Side-chain swaps in an antibody against DNA polymerase subunit beta

The surface this antibody covers is a patch of helices and neighbouring loops, mixing hydrophobic and charged side chains, on DNA polymerase subunit beta from the TACK group of archaea.

The target sequence, which may be one domain of the protein: MLKEWRAWVSRIARVVGELVPSPEVYVIGSVVRGDYVGGNDVDILIVSKHVPEDLRGRGVVKALIEERANLPYYHPFEIHVLRPEEVEYYIRRAGSAVIRVK

The starting antibody Fv: VH: QVQLVQSGAEVKKPGASVKVSCKASGYTFTRSGIHWVRQAPGQGLEWMGYINPNSGDTKYAQNFQDRVTMTRDTSISTAYMELSRLRSDDTAVYYCAREGYKVGPGFLDYWGQGTTVTVSS VL: DIVMSQSPSSLSASVGDRVTITCKSSQSLTQYFPNLYALAWYQQKPGKSPKLLIYWGFLRASGVPDRFSGSGSGTDFTLTISSLQPEDFATYYCQQSYSGITFGQGTKLEIK

Predicted structure:
Amino acid sequence: MLKEWRAWVSRIARVVGELVPSPEVYVIGSVVRGDYVGGNDVDILIVSKHVPEDLRGRGVVKALIEERANLPYYHPFEIHVLRPEEVEYYIRRAGSAVIRVK
Amino acid sequence: QVQLVQSGAEVKKPGASVKVSCKASGYTFTRSGIHWVRQAPGQGLEWMGYINPNSGDTKYAQNFQDRVTMTRDTSISTAYMELSRLRSDDTAVYYCAREGYKVGPGFLDYWGQGTTVTVSS
Amino acid sequence: DIVMSQSPSSLSASVGDRVTITCKSSQSLTQYFPNLYALAWYQQKPGKSPKLLIYWGFLRASGVPDRFSGSGSGTDFTLTISSLQPEDFATYYCQQSYSGITFGQGTKLEIK
Repeated sequence: MLKEWRAWVSRIARVVGELVPSPEVYVIGSVVRGDYVGGNDVDILIVSKHVPEDLRGRGVVKALIEERANLPYYHPFEIHVLRPEEVEYYIRRAGSAVIRVK
Repeated sequence: QVQLVQSGAEVKKPGASVKVSCKASGYTFTRSGIHWVRQAPGQGLEWMGYINPNSGDTKYAQNFQDRVTMTRDTSISTAYMELSRLRSDDTAVYYCAREGYKVGPGFLDYWGQGTTVTVSS
Repeated sequence: DIVMSQSPSSLSASVGDRVTITCKSSQSLTQYFPNLYALAWYQQKPGKSPKLLIYWGFLRASGVPDRFSGSGSGTDFTLTISSLQPEDFATYYCQQSYSGITFGQGTKLEIK
């Protein structure tokens, strides 16, 4: 899955476009630099001003994305459903290993 | 794959009780709520309630609150619905149905085959 | 209790027709996001268990043909079959899951 992360992320982004209003999608991690043996996870940030502050709703949307994208039970993608003001924490920690895909 | 297999048809007299079983397979039983829905002959679908198989917590539709008991046995992946003080208008097909655990509460993605319960004098 | 009202109670249509079935809830079903609705549509053929067609108002369940679509907002919802096929002869139910579960009374679709 990691070597094909671009195809999986494209599928996830399409599903996000169906579920989340006005979304932005970012990929964070060593795979952005071509390092497929680095960390075990690929962080995917799904950002929208319409994301509720309540964490339960975010969990529902995350589960819908995983099911609609046909992600297997074990997969390297960690999906984060975020409000715009929460993105800075993730980008700051990632440094330059960030790409916007939607 | 995912399957819900219910116990066989029942014929009961008014005032009796019936207990219908629903054996689940093909998924982790404790991750999905089990709902019970009935359908009288020629009629629509009527929700009776649900059970959380992990906790055993239940919620019943108001019309059934005082007559229905839903239980489960996690060791055999089986849910049960017991309806007491049966009346002739309880004659129906009784379905168990699984709540899809990744799609959110209350969406019933797999259904048992139904159990016919006939209540007659 | 949320009341679900379906219309029509029955209809007849020919193969190839575009068919619409409506469902109205007694209160808004919007949940979590502005475009997500706690609403499902089921198909039931004679002698069979119901089958989930649409959930969250518009998402097709696995294996459901593209001719089935869900739409609507708030309290007003529509199931559309864009080109009716012979196997679509069935009764269709809407269902809310916002607070408890309530089904509409059903719409019987007869071919021809």

Numbering runs sequentially along each chain and follows no antibody convention. The light chain meets the target around Leu19, Pro21, His50 to Pro52 and the helical stretch from Gly57 to Arg68, while the heavy chain reaches target Glu66, Glu67 and Tyr73. All structures and binding outcomes here are computational estimates, and none has been measured. Each trial makes a swap in the template, the best design so far, and is judged against it.

1. Problem: How would you describe the impact of light-chain Y55W on binding? Solution: Negligible, by prediction, so the template stays. This framework tyrosine hydrogen-bonds to target Arg68, whereas tryptophan lies against target Leu64 and Glu67. Light-chain Leu36 also gains contact with Leu64, and heavy-chain Lys102 loses contact with Glu67. The gains and losses may cancel.

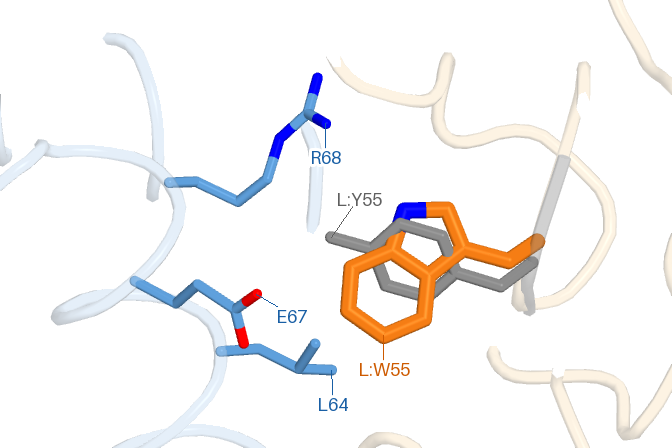
Light-chain Y55W beside target Leu64, Glu67 and Arg68, with the old side chain gray, the new one orange and target residues blue. Dashes in these pictures mark polar contacts in a single prediction; the description keeps to bonds found in a majority of the models.

2. Problem: Does the light-chain F33Y variant enhance binding to the target? Solution: No, it reduces predicted binding and is set aside. In CDR-L1, Phe33 nestles among target Pro21, Val51, Pro52 and Val61. The tyrosine variant cannot be placed reliably, but a hydroxyl plausibly suits these nonpolar neighbours poorly.

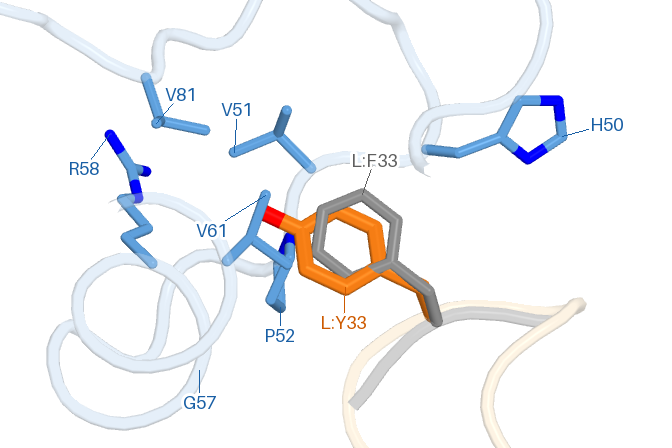
Light-chain F33Y with target Val51, Pro52, Gly57 and Val61.

3. Problem: True or false: heavy-chain V103P strengthens binding. Solution: False; modelled binding gets weaker, and valine stays. This CDR-H3 residue only grazes target Leu64, and the variant's placement is uncertain, so contacts explain little. Proline may force an unsuitable backbone shape on the loop.

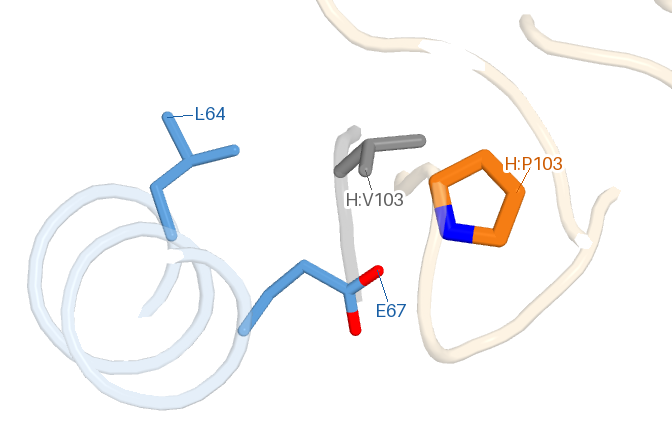
Heavy-chain V103P with target Leu64 and Glu67.

4. Problem: Should light-chain F33W be avoided? Solution: Yes, predicted binding drops. No dependable bound arrangement emerges. Tryptophan is aromatic like phenylalanine, but its double ring may be too bulky for the space between the target's prolines and valines.

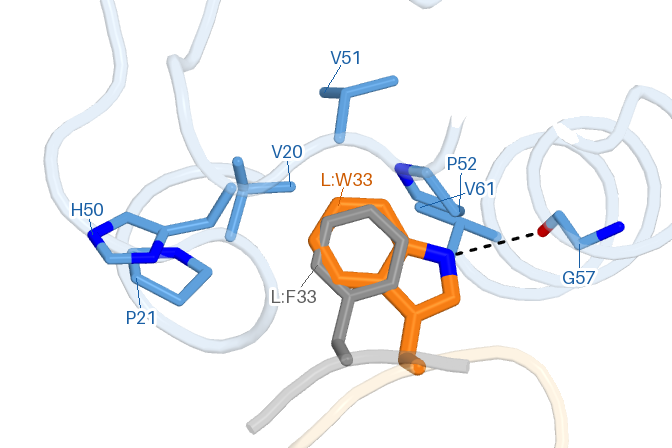
Light-chain F33W with target Val20, Pro21, Val51, Pro52 and Val61.

5. Problem: Is there any binding benefit from light-chain N35D? Solution: None. It is a predicted liability and is not kept. Asn35 in CDR-L1 merely brushes target Pro21, and the variant has no trustworthy pose, leaving the cause open. One possibility is the cost of bringing a charge close to a nonpolar surface.

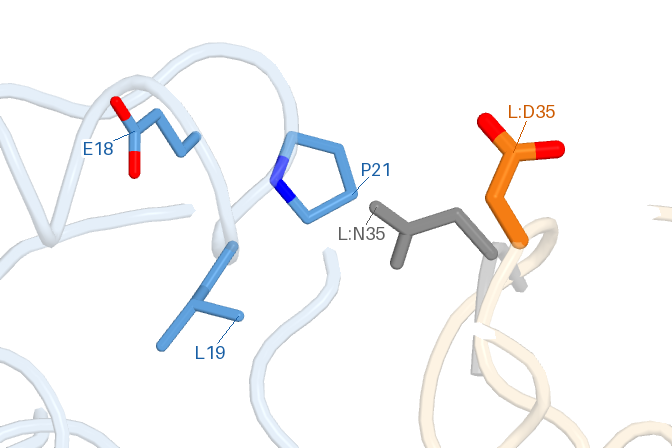
Light-chain N35D with target Glu18, Leu19 and Pro21.

6. Problem: How would you describe the impact of light-chain F33E? Solution: Negative, according to the prediction, so phenylalanine remains. The new contacts cannot be assigned with confidence. Glutamate would probably have to shed water to enter the target's hydrophobic pocket, a costly step for a charged group.

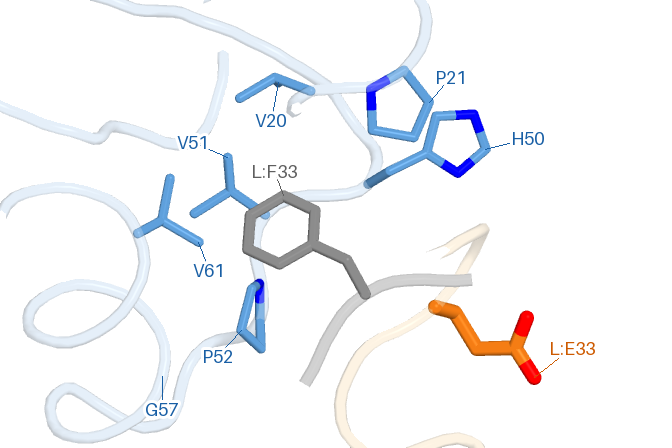
Light-chain F33E laid onto the earlier design's pose, with target Pro21, Val51, Pro52 and Val61.

7. Problem: Does heavy-chain K102N enhance binding? Solution: No, computed binding is about the same, and the template stands. Lys102 in CDR-H3 forms a salt bridge with target Glu66 and rests against Glu67. Asparagine gives up the bridge but keeps the Glu67 contact and adds a hydrogen bond to it, while light-chain Leu59 reaches target Leu64. These additions may offset the lost charge pair.

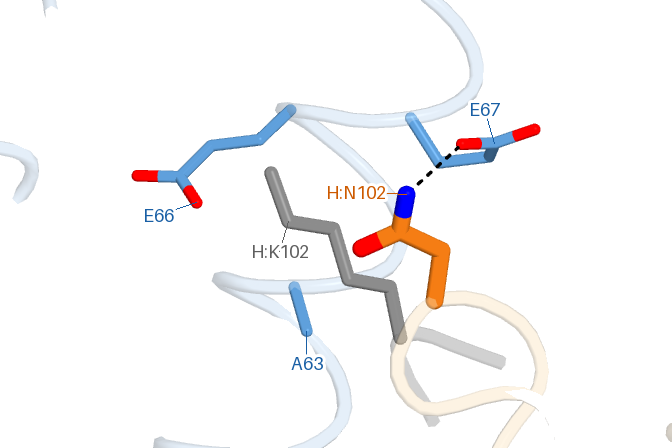
Heavy-chain K102N with target Ala63, Glu66 and Glu67.

8. Problem: True or false: light-chain F58M strengthens binding. Solution: False; predicted binding is essentially unchanged, and the swap is not adopted. At this CDR-L2 position, both side chains only skim target Glu18 and Leu19, so there seems little to gain or lose.

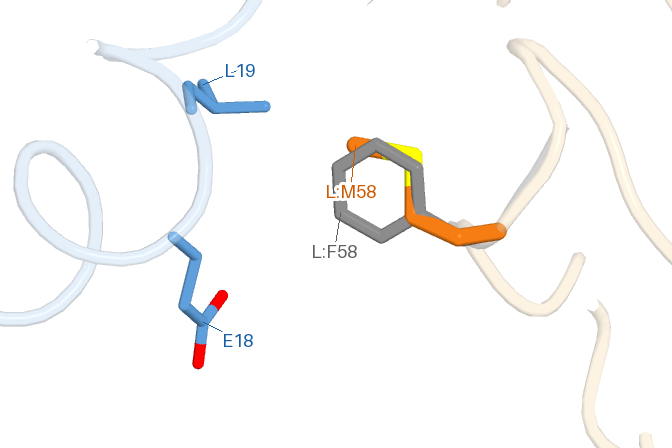
Light-chain F58M with target Glu18 and Leu19.

9. Problem: Should light-chain W56I be avoided? Solution: Yes, binding is expected to drop. Trp56 in CDR-L2 covers target Val60 and Leu64, one helical turn apart. The variant yields no convincing pose, perhaps because isoleucine is too small to span both.

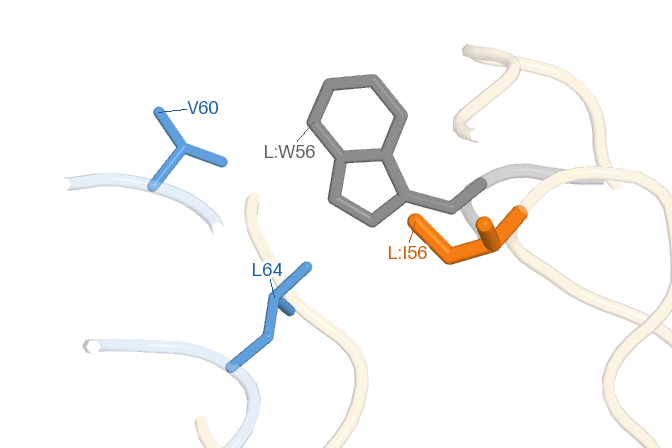
Light-chain W56I with target Val60 and Leu64.

10. Problem: Any binding benefit from light-chain F33P? Solution: None. Modelled binding suffers, and the template is unchanged. How this variant sits is unclear. Although nonpolar, proline curls back onto its own backbone, so it may fall short of the pocket that phenylalanine occupies or distort CDR-L1.

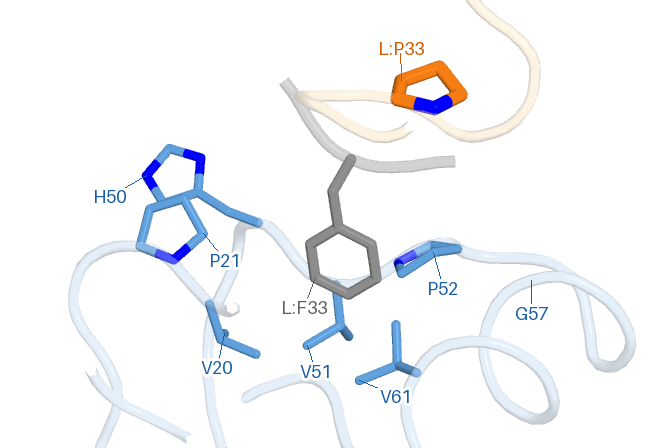
Light-chain F33P with target Pro21, Val51, Pro52 and Val61.

11. Problem: What is the impact of light-chain F58T on binding? Solution: Negligible in the prediction, so phenylalanine stays. Its faint contact with target Glu18 and Leu19 gives way to no consistent contact at all. Together with the methionine result, this suggests that the position contributes little.

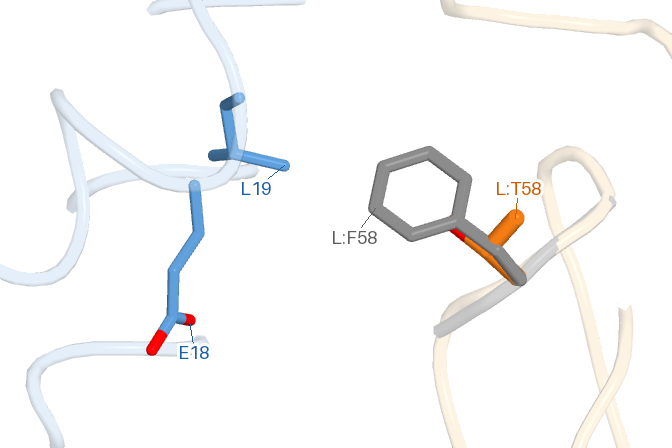
Light-chain F58T with target Glu18 and Leu19.

12. Problem: Does heavy-chain K102R enhance binding? Solution: Yes, it greatly enhances predicted binding, and this variant becomes the template. Arginine keeps lysine's salt bridge to target Glu66 and contact with Glu67, lies along Ala63 and Glu66, and hydrogen-bonds to the backbone of target Leu71 and Pro72. Heavy-chain Tyr101 also settles against target Tyr73. Arginine's broad guanidinium group probably lets it serve the acid and the backbone at once, which neither lysine nor asparagine does here.

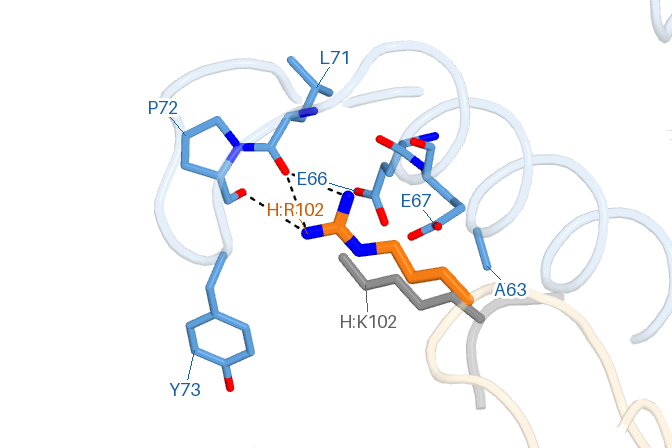
Heavy-chain K102R with target Ala63, Glu66, Glu67, Leu71, Pro72 and Tyr73.

13. Problem: True or false: light-chain Y32R strengthens binding. Solution: False; computed binding gets far weaker, and tyrosine is retained. In the template, this CDR-L1 ring leans on target Arg56, Gly57 and Val60. The variant cannot be positioned with confidence. Losing the flat ring and bringing a positive charge near Arg56 could both contribute.

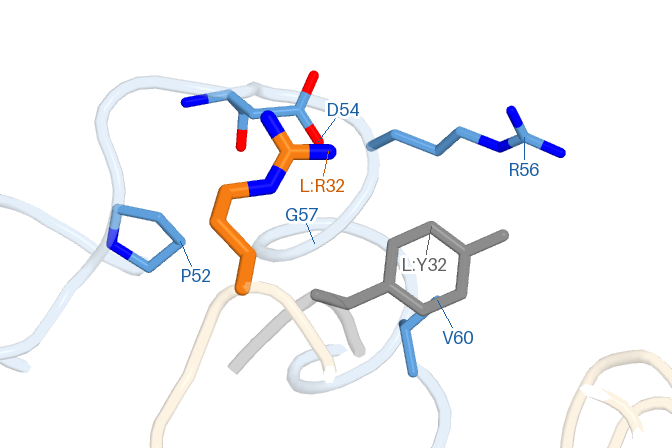
Light-chain Y32R laid onto the earlier design's pose, with target Arg56, Gly57 and Val60.

14. Problem: Should light-chain Y55F be avoided? Solution: Yes, predicted binding drops sharply. Removing the hydroxyl removes the hydrogen bond to target Arg68, leaving a ring against Leu64. Tryptophan also loses that bond yet is neutral in trial 1, so the bond alone may not be the whole explanation. The larger ring may compensate through broader contact, though the two trials also use different templates.

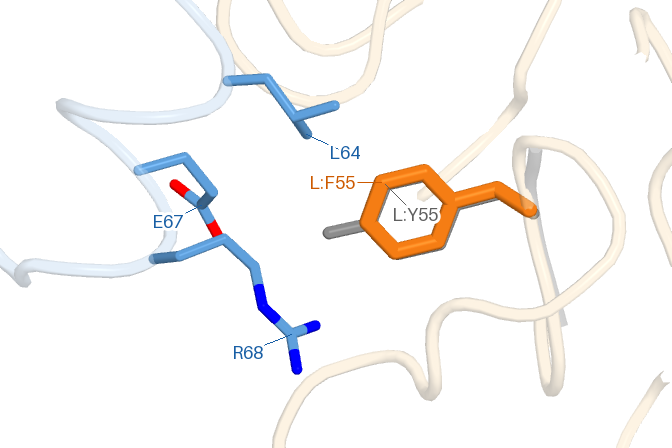
Light-chain Y55F with target Leu64, Glu67 and Arg68.

15. Problem: Any binding benefit from heavy-chain V103M? Solution: Yes, a predicted benefit, and the swap joins the template. Valine hardly reaches target Leu64 and Glu67, whereas methionine rests against Glu67. Heavy-chain Arg102 gains a backbone-to-backbone hydrogen bond with Leu64, and light-chain Tyr55 gains a hydrogen bond to Glu67. A longer, flexible side chain may help the loop seat itself in a way that rigid proline cannot.

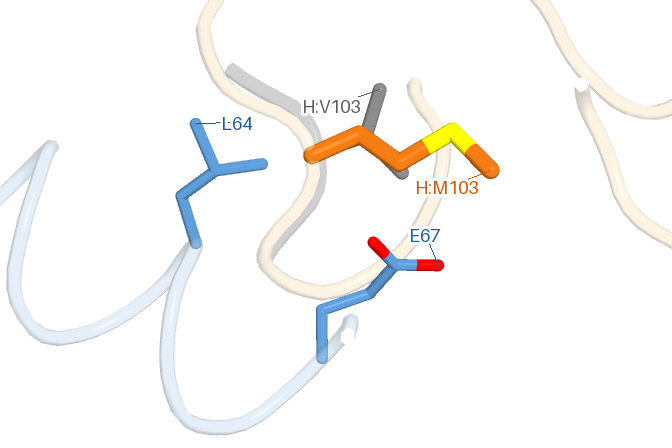
Heavy-chain V103M with target Leu64 and Glu67.

16. Problem: How would you describe the impact of light-chain F33I? Solution: Negligible, as modelled, so the template holds. Phenylalanine here contacts target Val20, Pro21, His50, Val51 and Val61. Isoleucine retains Val20, Pro21 and Val61, while light-chain Pro34 loses touch with Pro21. The pocket apparently accepts a branched hydrocarbon in place of an aromatic ring.

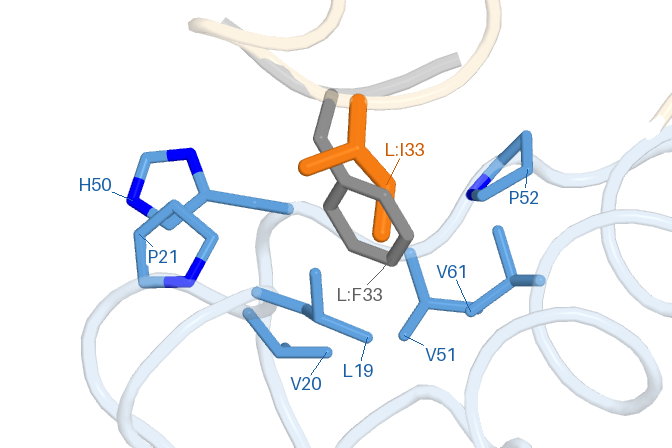
Light-chain F33I with target Val20, Pro21, His50, Val51 and Val61.

17. Problem: Does light-chain F33L enhance binding? Solution: Yes, it enhances predicted binding and is carried forward. Of phenylalanine's partners, leucine keeps only target Val20 and Val61, while light-chain Leu36 gains contact with target Leu64. The contacts do not fully explain the improvement. Leucine branches farther from the backbone than isoleucine and may let CDR-L1 fit more comfortably.

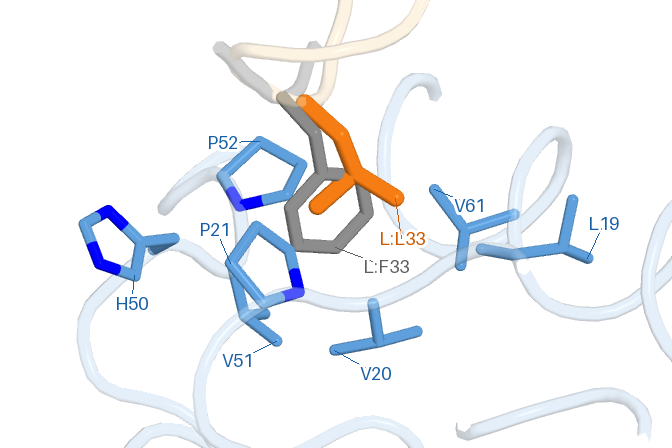
Light-chain F33L with target Val20, Pro21, His50, Val51 and Val61.

The best design overall combines heavy-chain K102R/V103M with light-chain F33L. Its predicted binding is far better than that of the start, and its interface is modelled with confidence.

Its sequence: VH: QVQLVQSGAEVKKPGASVKVSCKASGYTFTRSGIHWVRQAPGQGLEWMGYINPNSGDTKYAQNFQDRVTMTRDTSISTAYMELSRLRSDDTAVYYCAREGYRMGPGFLDYWGQGTTVTVSS VL: DIVMSQSPSSLSASVGDRVTITCKSSQSLTQYLPNLYALAWYQQKPGKSPKLLIYWGFLRASGVPDRFSGSGSGTDFTLTISSLQPEDFATYYCQQSYSGITFGQGTKLEIK

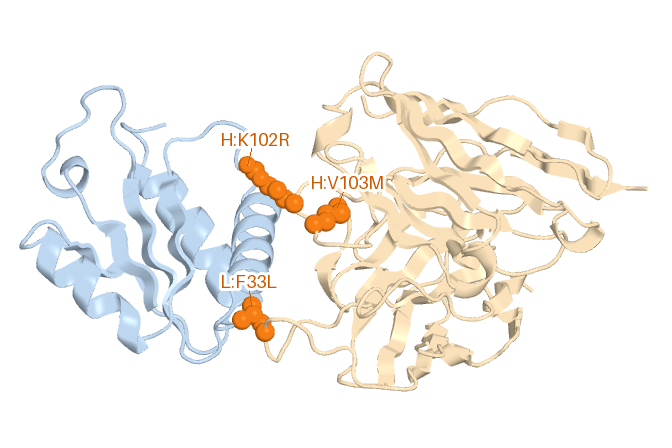
The whole final complex, with the target pale blue, the binder pale orange, and the side chains of heavy-chain K102R/V103M and light-chain F33L as orange spheres.

What does this target want from a binder? At its acidic patch, the predictions favor arginine at heavy-chain 102, pairing with target Glu66 and hydrogen-bonding to the backbone from Leu71 to Tyr73. Beside it they favor a flexible methionine at heavy-chain 103, lying against target Glu67.

On the light chain, they favor leucine at 33 against target Val20 and Val61, tyrosine at 32 over target Gly57 and Val60, and tryptophan at 56 across target Val60 and Leu64. Light-chain Tyr55 supplies hydrogen bonds to target Glu67 and Arg68, while light-chain 58 tolerates both replacements tried.

The predictions argue most strongly against arginine at light-chain 32 and phenylalanine at light-chain 55. They also disfavor proline at heavy-chain 103 and, on the light chain, aspartate at 35, isoleucine at 56, and glutamate, proline or an aromatic larger than phenylalanine at 33.